# Shaping a minibinder against an ABC transporter ATPase

The surface this binder covers combines exposed aromatic rings, methionines and leucines with scattered charged and polar side chains, spread across strands, loops and helices. It belongs to an ABC transporter ATPase from a Flavobacteriales bacterium, and the sequence shown may be one domain of that protein.

Target: MVKVENNLPDTSRVWVYQSNRRLTDHEVSVLKEQFVHFTDDWKAHGKKLNSAVEIYYHHFIVIFVDESFQEATGCSIDKSVAYIQSVQEKFGIDLLDRMNLAYKTGDKIISIKMADFQRKAQSGEFQSDMIVFNNLVTSKGEFLEKWETSAENSWHSNLF

Starting design, a 79-residue minibinder: KKKKKKKKEEEEEEKMQFYRMVFREYFRQNPGKGKFTKKSFERFLARLPFLDREEKLKIMKEFLKFLEEREEEEEEEEQ

Predicted complex (target, then binder):
């Protein structure tokens, strides 16, 4: 289970972005430096958003926003997507492909397309207690409890 | 041409499968059965990062269709 480093409330809004490949240690180091700059400048209606960006397992960039004082706007969300697109260009990765799933095997995270996941799940190659990542969670509370979970406790169960 | 048409059909099937996954995640996050509303689903969709406005409208249409089918099935079971 990942340890979330920010102290934002569990009601915080969350966006999970999954890379199509494992990022190197250097790429992760560069990203973490960029997160500080992004959050320092990220605003809605001229007010700084109470936000954090974290990276897990060299694969997942996760943006958290505490909306209790200032909600993200369409414009501010567009800026976060533009930031994600800049990361895609910098590292030559895809972070916006909703058909990329992931599962955990031992200490490794494996990216896999939904069609391939389904084929392996239906052939019996995958087991329903395998660990998957529910990238559709929308709050920090859901992220803490339901993001890294067994396939049977996630929408992934429908692919079996 | 045949290969291109088959690929387009596969993309549509994947899209509909994704929509069904979105429906299931919505119901999991919103367990107040029978109280699901268009407005509640719209708020859920607004939290997802992958969707432009056109696709949100298509998902909403499919969601309302799914709800209508679900209500019809419940009425038949009560008879």
């Amino acid at each position: 289970m990942v340890k979330v480093e920010n102290n934002l409330p569990d009601t915080s809004r969350v966006w999970v972005y999954q890379s199509n490949r494992r990022l190197t240690d250097h790429e992760v180091s560069v990203l973490k430096e960029q997160f500080v700059h992004f959050t320092d400048d990220w605003k809605a209606h001229g007010k700084k958003l109470n936000s954090a960006v974290e990276i897990y397992y060299h694969h997942f960039i996760v943006i958290f926003v505490d909306e209790s004082f200032q909600e993200a706007t369409g414009c501010s969300i567009d800026k976060s997507v533009a930031y994600i697109q800049s990361v895609q260009e910098k590292f030559g990765i895809d972070l916006l492909d909703r058909m990329n799933l992931a599962y955990k095997t031992g200490d490794k995270i494996i990216s896999i397309k939904m069609a391939d996941f389904q084929r392996k799940a239906q052939s019996g190659e995958f087991q329903s207690d395998m660990i998957v990542f529910n990238n559709l969670v929308t709050s920090k509370g859901e992220f803490l409890e339901k993001w890294e979970t067994s396939a049977e406790n996630s929408w992934h169960s429908n692919l079996f | 041409k045949k290969k291109k048409k088959k690929k387009k059909e596969e993309e549509e099937e994947e899209k509909m499968q994704f929509y069904r996954m979105v429906f299931r995640e919505y119901f999991r996050q919103n367990p107040g059965k029978g109280k699901f509303t268009k407005k509640s689903f719209e708020r859920f969709l607004a939290r997802l990062p992958f969707l432009d406005r056109e696709e949100k409208l298509k998902i909403m249409k499919e969601f309302l269709k799914f709800l209508e089918e679900r209500e019809e099935e419940e009425e038949e079971e009560e008879q």

The binder's first helix lies across target Met99, Met114 and Trp155. Its second helix and the following loop reach target Arg13, Trp15 and Tyr17, while its third helix approaches target Arg98.

Every structure and outcome here comes from a prediction model rather than a measurement, and real binding may differ. Each trial changes the working design, meaning the best binder so far, and is judged against it.

## Q29H

In the model, does Q29H tighten or loosen the complex? It loosens it greatly.

Binder Gln29, in the loop after the first helix, hydrogen-bonds to target Thr138 and rests against target Glu142. Histidine bonds to Glu142 instead, and neighbouring binder Arg28 loses its salt bridge to that glutamate and its contact with target Lys146. The new bond seems a poor trade, and glutamine stays.

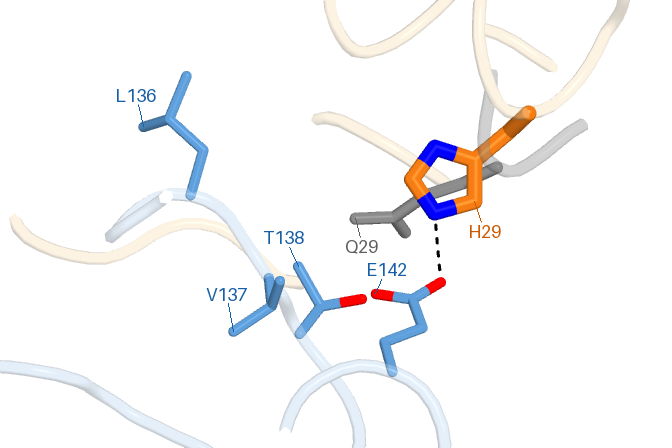
Q29H near target Thr138 and Glu142, with the old side chain in gray, the new one in orange and target residues in blue. In every panel, a dashed line is a polar contact in that particular model; the text goes by what most predictions agree on, which may be fewer bonds.

## E14D

What does E14D do to complex formation? It is predicted to leave it about the same.

Binder Glu14, in the first helix, only grazes target Met99 and Ala115. Aspartate keeps the negative charge on a shorter side chain and settles against Met99, apparently too small a difference to matter. The change is not kept.

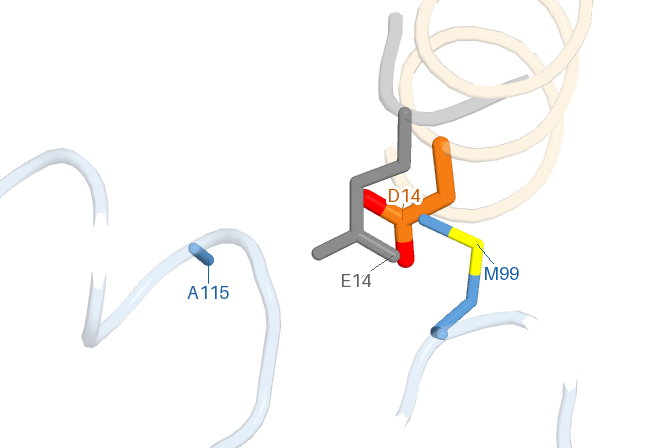
E14D beside target Met99 and Ala115.

## E55L

Is E55L expected to enhance or reduce affinity? It is expected to reduce it sharply.

From the third helix, binder Glu55 forms a salt bridge with target Arg98. Leucine has no charge to offer, and the model can no longer place the binder reliably. Losing that pairing is a plausible cause, and the glutamate stays.

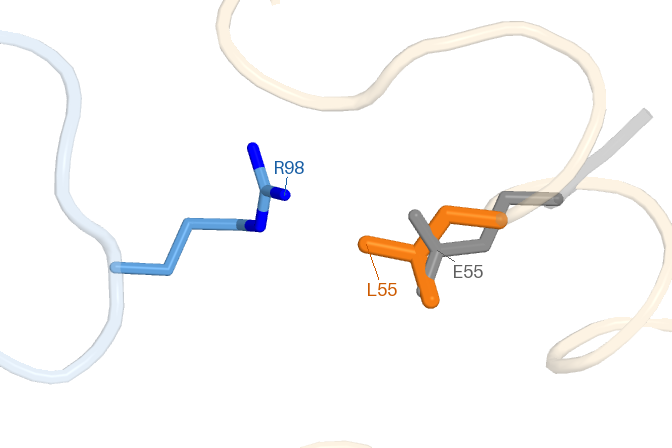
E55L beside target Arg98.

## R28M/R47L

Would R28M/R47L hurt how this binder sticks to the target? Yes, it is predicted to hurt badly.

Binder Arg28, in the first helix, pairs with target Glu142 but also lies near positive target Lys146. Binder Arg47, in the second helix, touches target Arg13 and Thr138. Neutral replacements should ease both like-charge encounters, at the price of a salt bridge. No dependable arrangement emerges, and neither change can be blamed alone. Both are dropped.

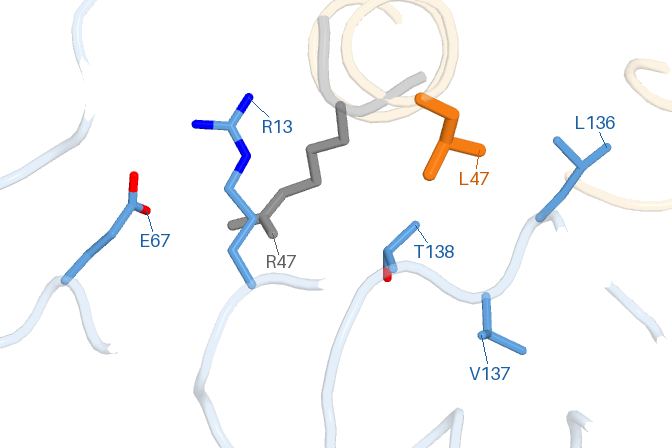
R47L among target Arg13, Glu67, Leu136 and Thr138.

## R24K/E25V

What is the binding outcome of R24K/E25V? A large predicted reduction.

Both binder residues sit in the first helix against target Trp155, with Arg24 hydrogen-bonding to target Asn158 and Glu25 to target Asn134. Lysine offers fewer hydrogen-bonding options than arginine, while valine's side chain offers none and suits helices less well. Either could matter, but the modelled complex is too uncertain to say. Neither is kept.

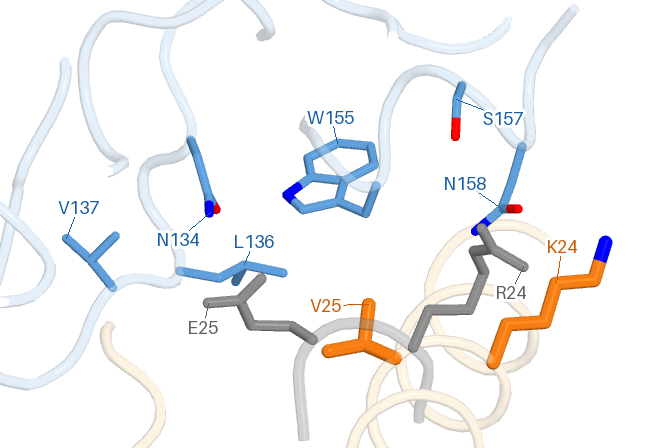
R24K/E25V near target Asn134, Trp155 and Asn158.

## L48E

What would you expect L48E to do to binding strength, if anything? It is predicted to strengthen it.

Binder Leu48, in the loop after the second helix, only brushes target Leu136 and Thr138. Glutamate forms a salt bridge with target Arg98, and the binder shifts. Its Phe18 gains contact with target Met114, Leu136 and Trp155, while its Gln17 leaves target Met114 and its Arg24 leaves target Asn158. The charge pair and the better-seated ring probably outweigh those losses. L48E enters the working design.

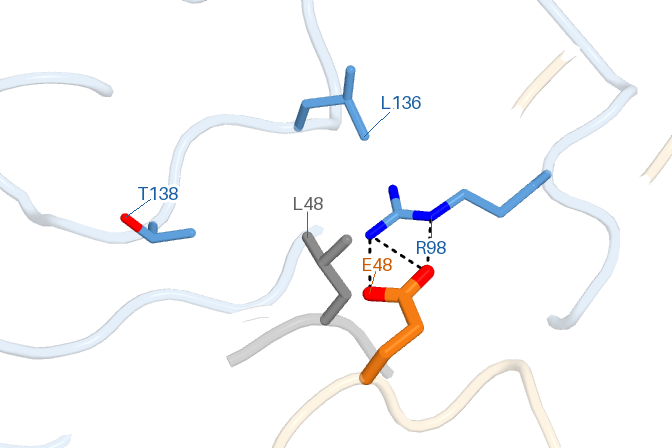
L48E with target Arg98, Leu136 and Thr138.

## V22I/R47K

Does V22I/R47K tighten or loosen the modelled complex? Neither; it is essentially unchanged.

In the binder's first helix, Ile22 keeps valine's contact with target Leu136 and adds target Trp155. Binder Lys47 preserves arginine's salt bridge to target Glu67 and gains one to target Glu71, which binder Arg43 gives up. These conservative changes seem mostly to redistribute contacts, and they are not carried forward.

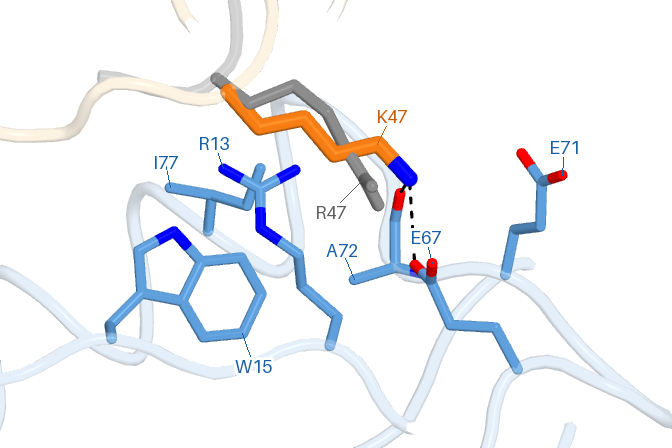
R47K among target Arg13, Trp15, Glu67 and Glu71.

## F18Y

How does F18Y affect complex formation? Formation is predicted to be strongly disfavoured.

Binder Phe18, in the first helix, nestles among target Arg98, Met99, Met114, Leu136 and Trp155. Tyrosine touches the same residues, so those contacts do not explain the loss. Its hydroxyl may be costly to bury in such greasy surroundings without a hydrogen-bond partner. Phenylalanine stays.

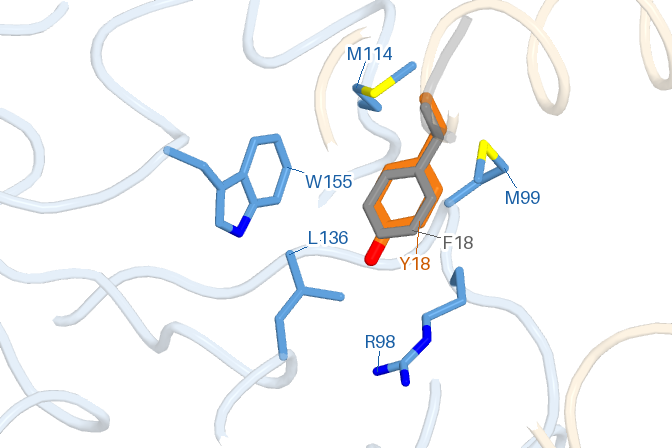
F18Y amid target Arg98, Met99, Met114, Leu136 and Trp155.

## M21A

Should M21A raise or lower affinity? It is expected to lower it.

Binder Met21 reaches from the first helix to target Trp155 and Leu159. Alanine still touches the tryptophan and gains a backbone hydrogen bond to target Asn158, but falls short of the leucine. The lost nonpolar reach probably accounts for the decline, and methionine stays.

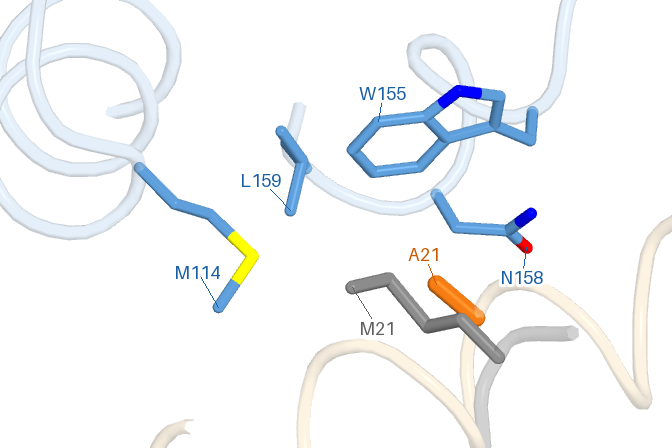
M21A near target Trp155, Asn158 and Leu159.

## R47Q

Would R47Q hurt the binder's hold on the target? Yes, it is predicted to.

Binder Arg47 now pairs with target Glu67 and hydrogen-bonds to the backbone of target Ala72. Glutamine replaces the repulsion from target Arg13 with a hydrogen bond but loses both of those links, and binder Arg43 parts from target Glu71. In this design, glutamine apparently returns less than it gives up, so it is dropped.

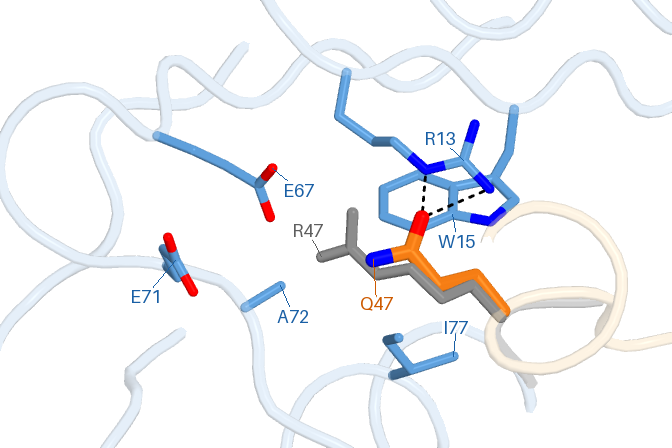
R47Q among target Arg13, Glu67, Glu71 and Ala72.

## M21T/F44T

What happens to binding with M21T/F44T? The model predicts a steep reduction.

Binder Thr21 touches target Trp155 and Asn158 but, like alanine, misses target Leu159. In the second helix, binder Phe44 lies against target Leu136, whereas threonine merely skims target Thr138. Shrinking two large hydrophobic side chains probably thins the interface, though their shares cannot be separated. Neither change is kept.

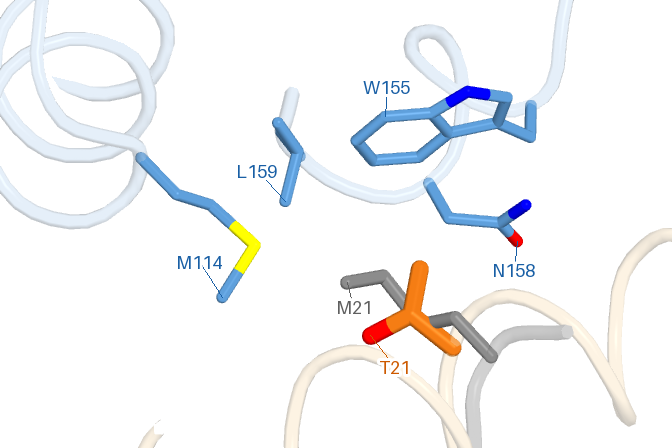
M21T near target Trp155, Asn158 and Leu159.

## E48F

What, if anything, would you expect E48F to do to binding? It probably weakens it, according to the model.

Phenylalanine at binder position 48 leans on target Arg98 and Leu136 but forfeits the salt bridge. Nearby contacts rearrange, and binder Phe44 loses target Leu136. Since glutamate outperforms both leucine and phenylalanine, charge seems to count for more than hydrophobic bulk here. Glutamate stays.

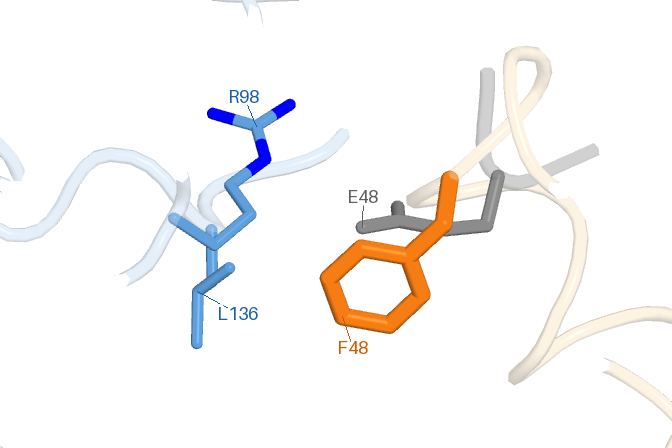
E48F beside target Arg98 and Leu136.

## K15L/F18E

In the model, is the complex tighter or looser with K15L/F18E? It is much looser.

Binder Lys15, in the first helix, scarcely reaches target Met99, whereas binder Phe18 is surrounded by largely nonpolar target side chains. Putting a charge among them is the likelier problem, but the changes come together and the model finds no trustworthy placement. Both are discarded.

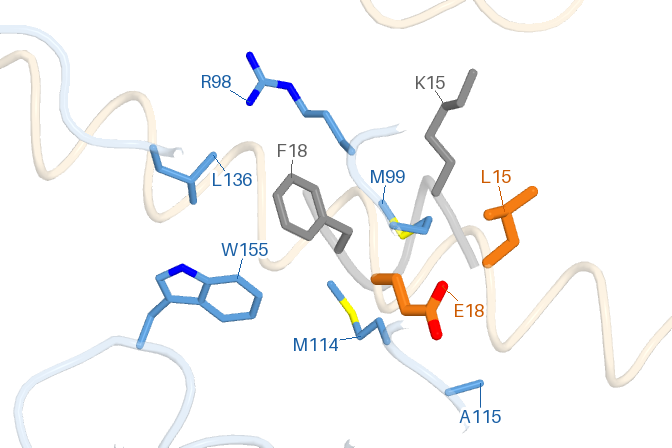
K15L/F18E near target Arg98, Met99, Met114 and Trp155.

## K15N/E25H

What does K15N/E25H mean for complex formation? Formation is predicted to be favoured.

In the working design, binder Glu25 no longer has a steady partner. Histidine lies against target Trp155 and hydrogen-bonds to target Asn158. Binder Tyr26 also gains a hydrogen bond to target Asn134 and contact with Trp155, while binder Lys35 bonds to the backbone of target Leu136.

Binder Asn15, like the lysine before it, only grazes target Met99. The contacts thus point toward histidine, a ring that can both pack and hydrogen-bond, but neither change is tested alone. Both join L48E in the working design.

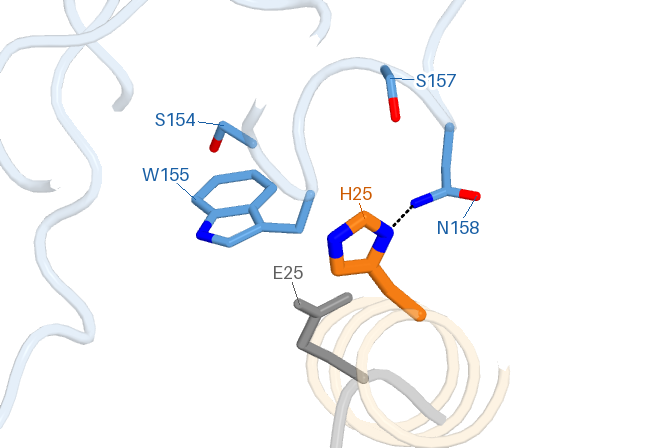
E25H with target Ser154, Trp155, Ser157 and Asn158.

## R47L

Is R47L by itself expected to enhance or reduce affinity? It is expected to do neither.

Binder Leu47 loses arginine's links to target Glu67 and Ala72 but keeps the backbone hydrogen bond to target Trp15 and fits against target Arg13, Trp15, Thr73 and Ile77. Binder Arg43 takes over the Glu67 salt bridge. Together these may supply the compensation that glutamine lacks, although the surrounding design also differs. Arginine stays.

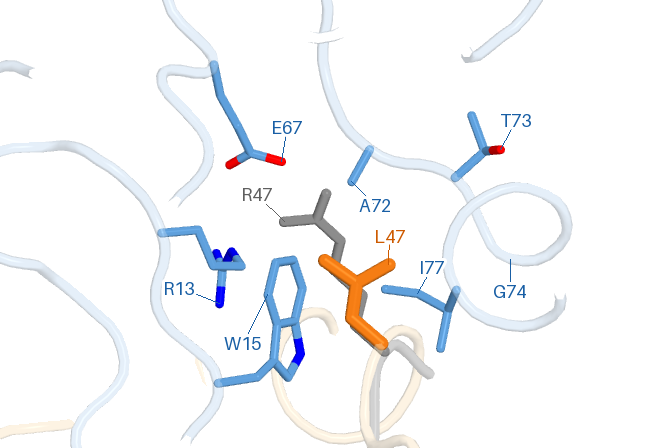
R47L among target Arg13, Trp15, Glu67, Thr73 and Ile77.

## K38P

Would K38P hurt how the binder sticks? No, the model suggests no real effect.

Neither lysine nor proline at binder position 38 makes lasting contact with the target. Proline often disrupts helices, but may be tolerated this early in the second helix. Binder Lys35 loses its bond to the backbone of target Leu136 at no evident cost. The change is not kept.

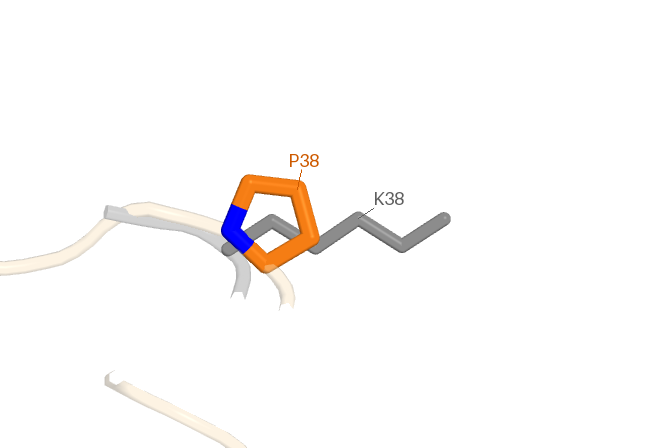
K38P, with no target residue close enough to be drawn.

## Y26F/F50P

How does binding fare with Y26F/F50P? A large reduction is predicted.

Without its hydroxyl, binder residue 26 in the first helix cannot bond to target Asn134, and it also leaves target Trp155. In the binder's loop, Pro50 keeps contact with target Leu96 and Arg98 but lacks phenylalanine's reach to target Tyr17 and Asp97. Binder His25 and Lys35 lose their polar links too. The damage appears widespread and cannot be assigned to one change. Both are dropped.

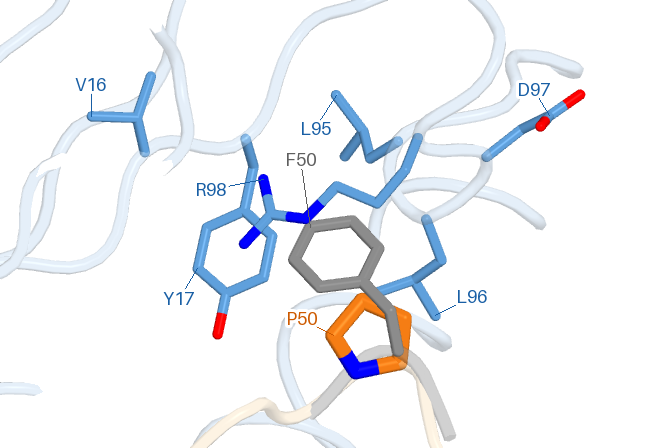
F50P near target Tyr17, Leu96, Asp97 and Arg98.

## The design with K15N/E25H/L48E

The best design overall carries K15N/E25H/L48E. It is predicted to bind better than the starting design, and its interface is modelled with confidence.

Final sequence: KKKKKKKKEEEEEENMQFYRMVFRHYFRQNPGKGKFTKKSFERFLAREPFLDREEKLKIMKEFLKFLEEREEEEEEEEQ

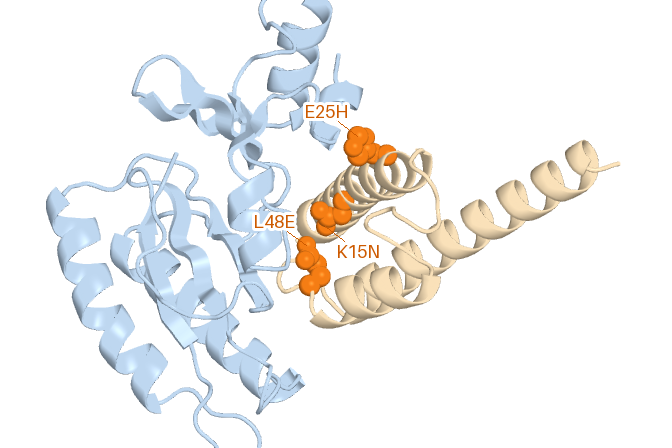
The whole final complex, with the target in pale blue, the binder in pale orange and the K15N/E25H/L48E side chains as orange spheres.

So what does this target want from a binder? The predictions favour a hydrophobic centre: phenylalanine at binder position 18 among target Met99, Met114, Leu136 and Trp155, and a long nonpolar side chain at 21 reaching target Leu159. Binder Val22 and Phe44 cover target Leu136, while binder Pro49 and Phe50 cover target Tyr17, though their individual worth is untested.

Around that centre, the predictions favour acidic side chains at binder positions 48 and 55, near target Arg98, and glutamine over histidine at 29. Rings that can hydrogen-bond appear to suit binder positions 25 and 26, facing target Asn158 and Asn134, on the evidence of paired changes. Binder position 47 seems to accept either a positive charge for target Glu67 or leucine's broader packing, while glutamine does less well.

The changes to avoid, by these predictions, are those that add polarity at binder position 18, shrink the large hydrophobic side chains of the interface, or take an acidic partner away from target Arg98.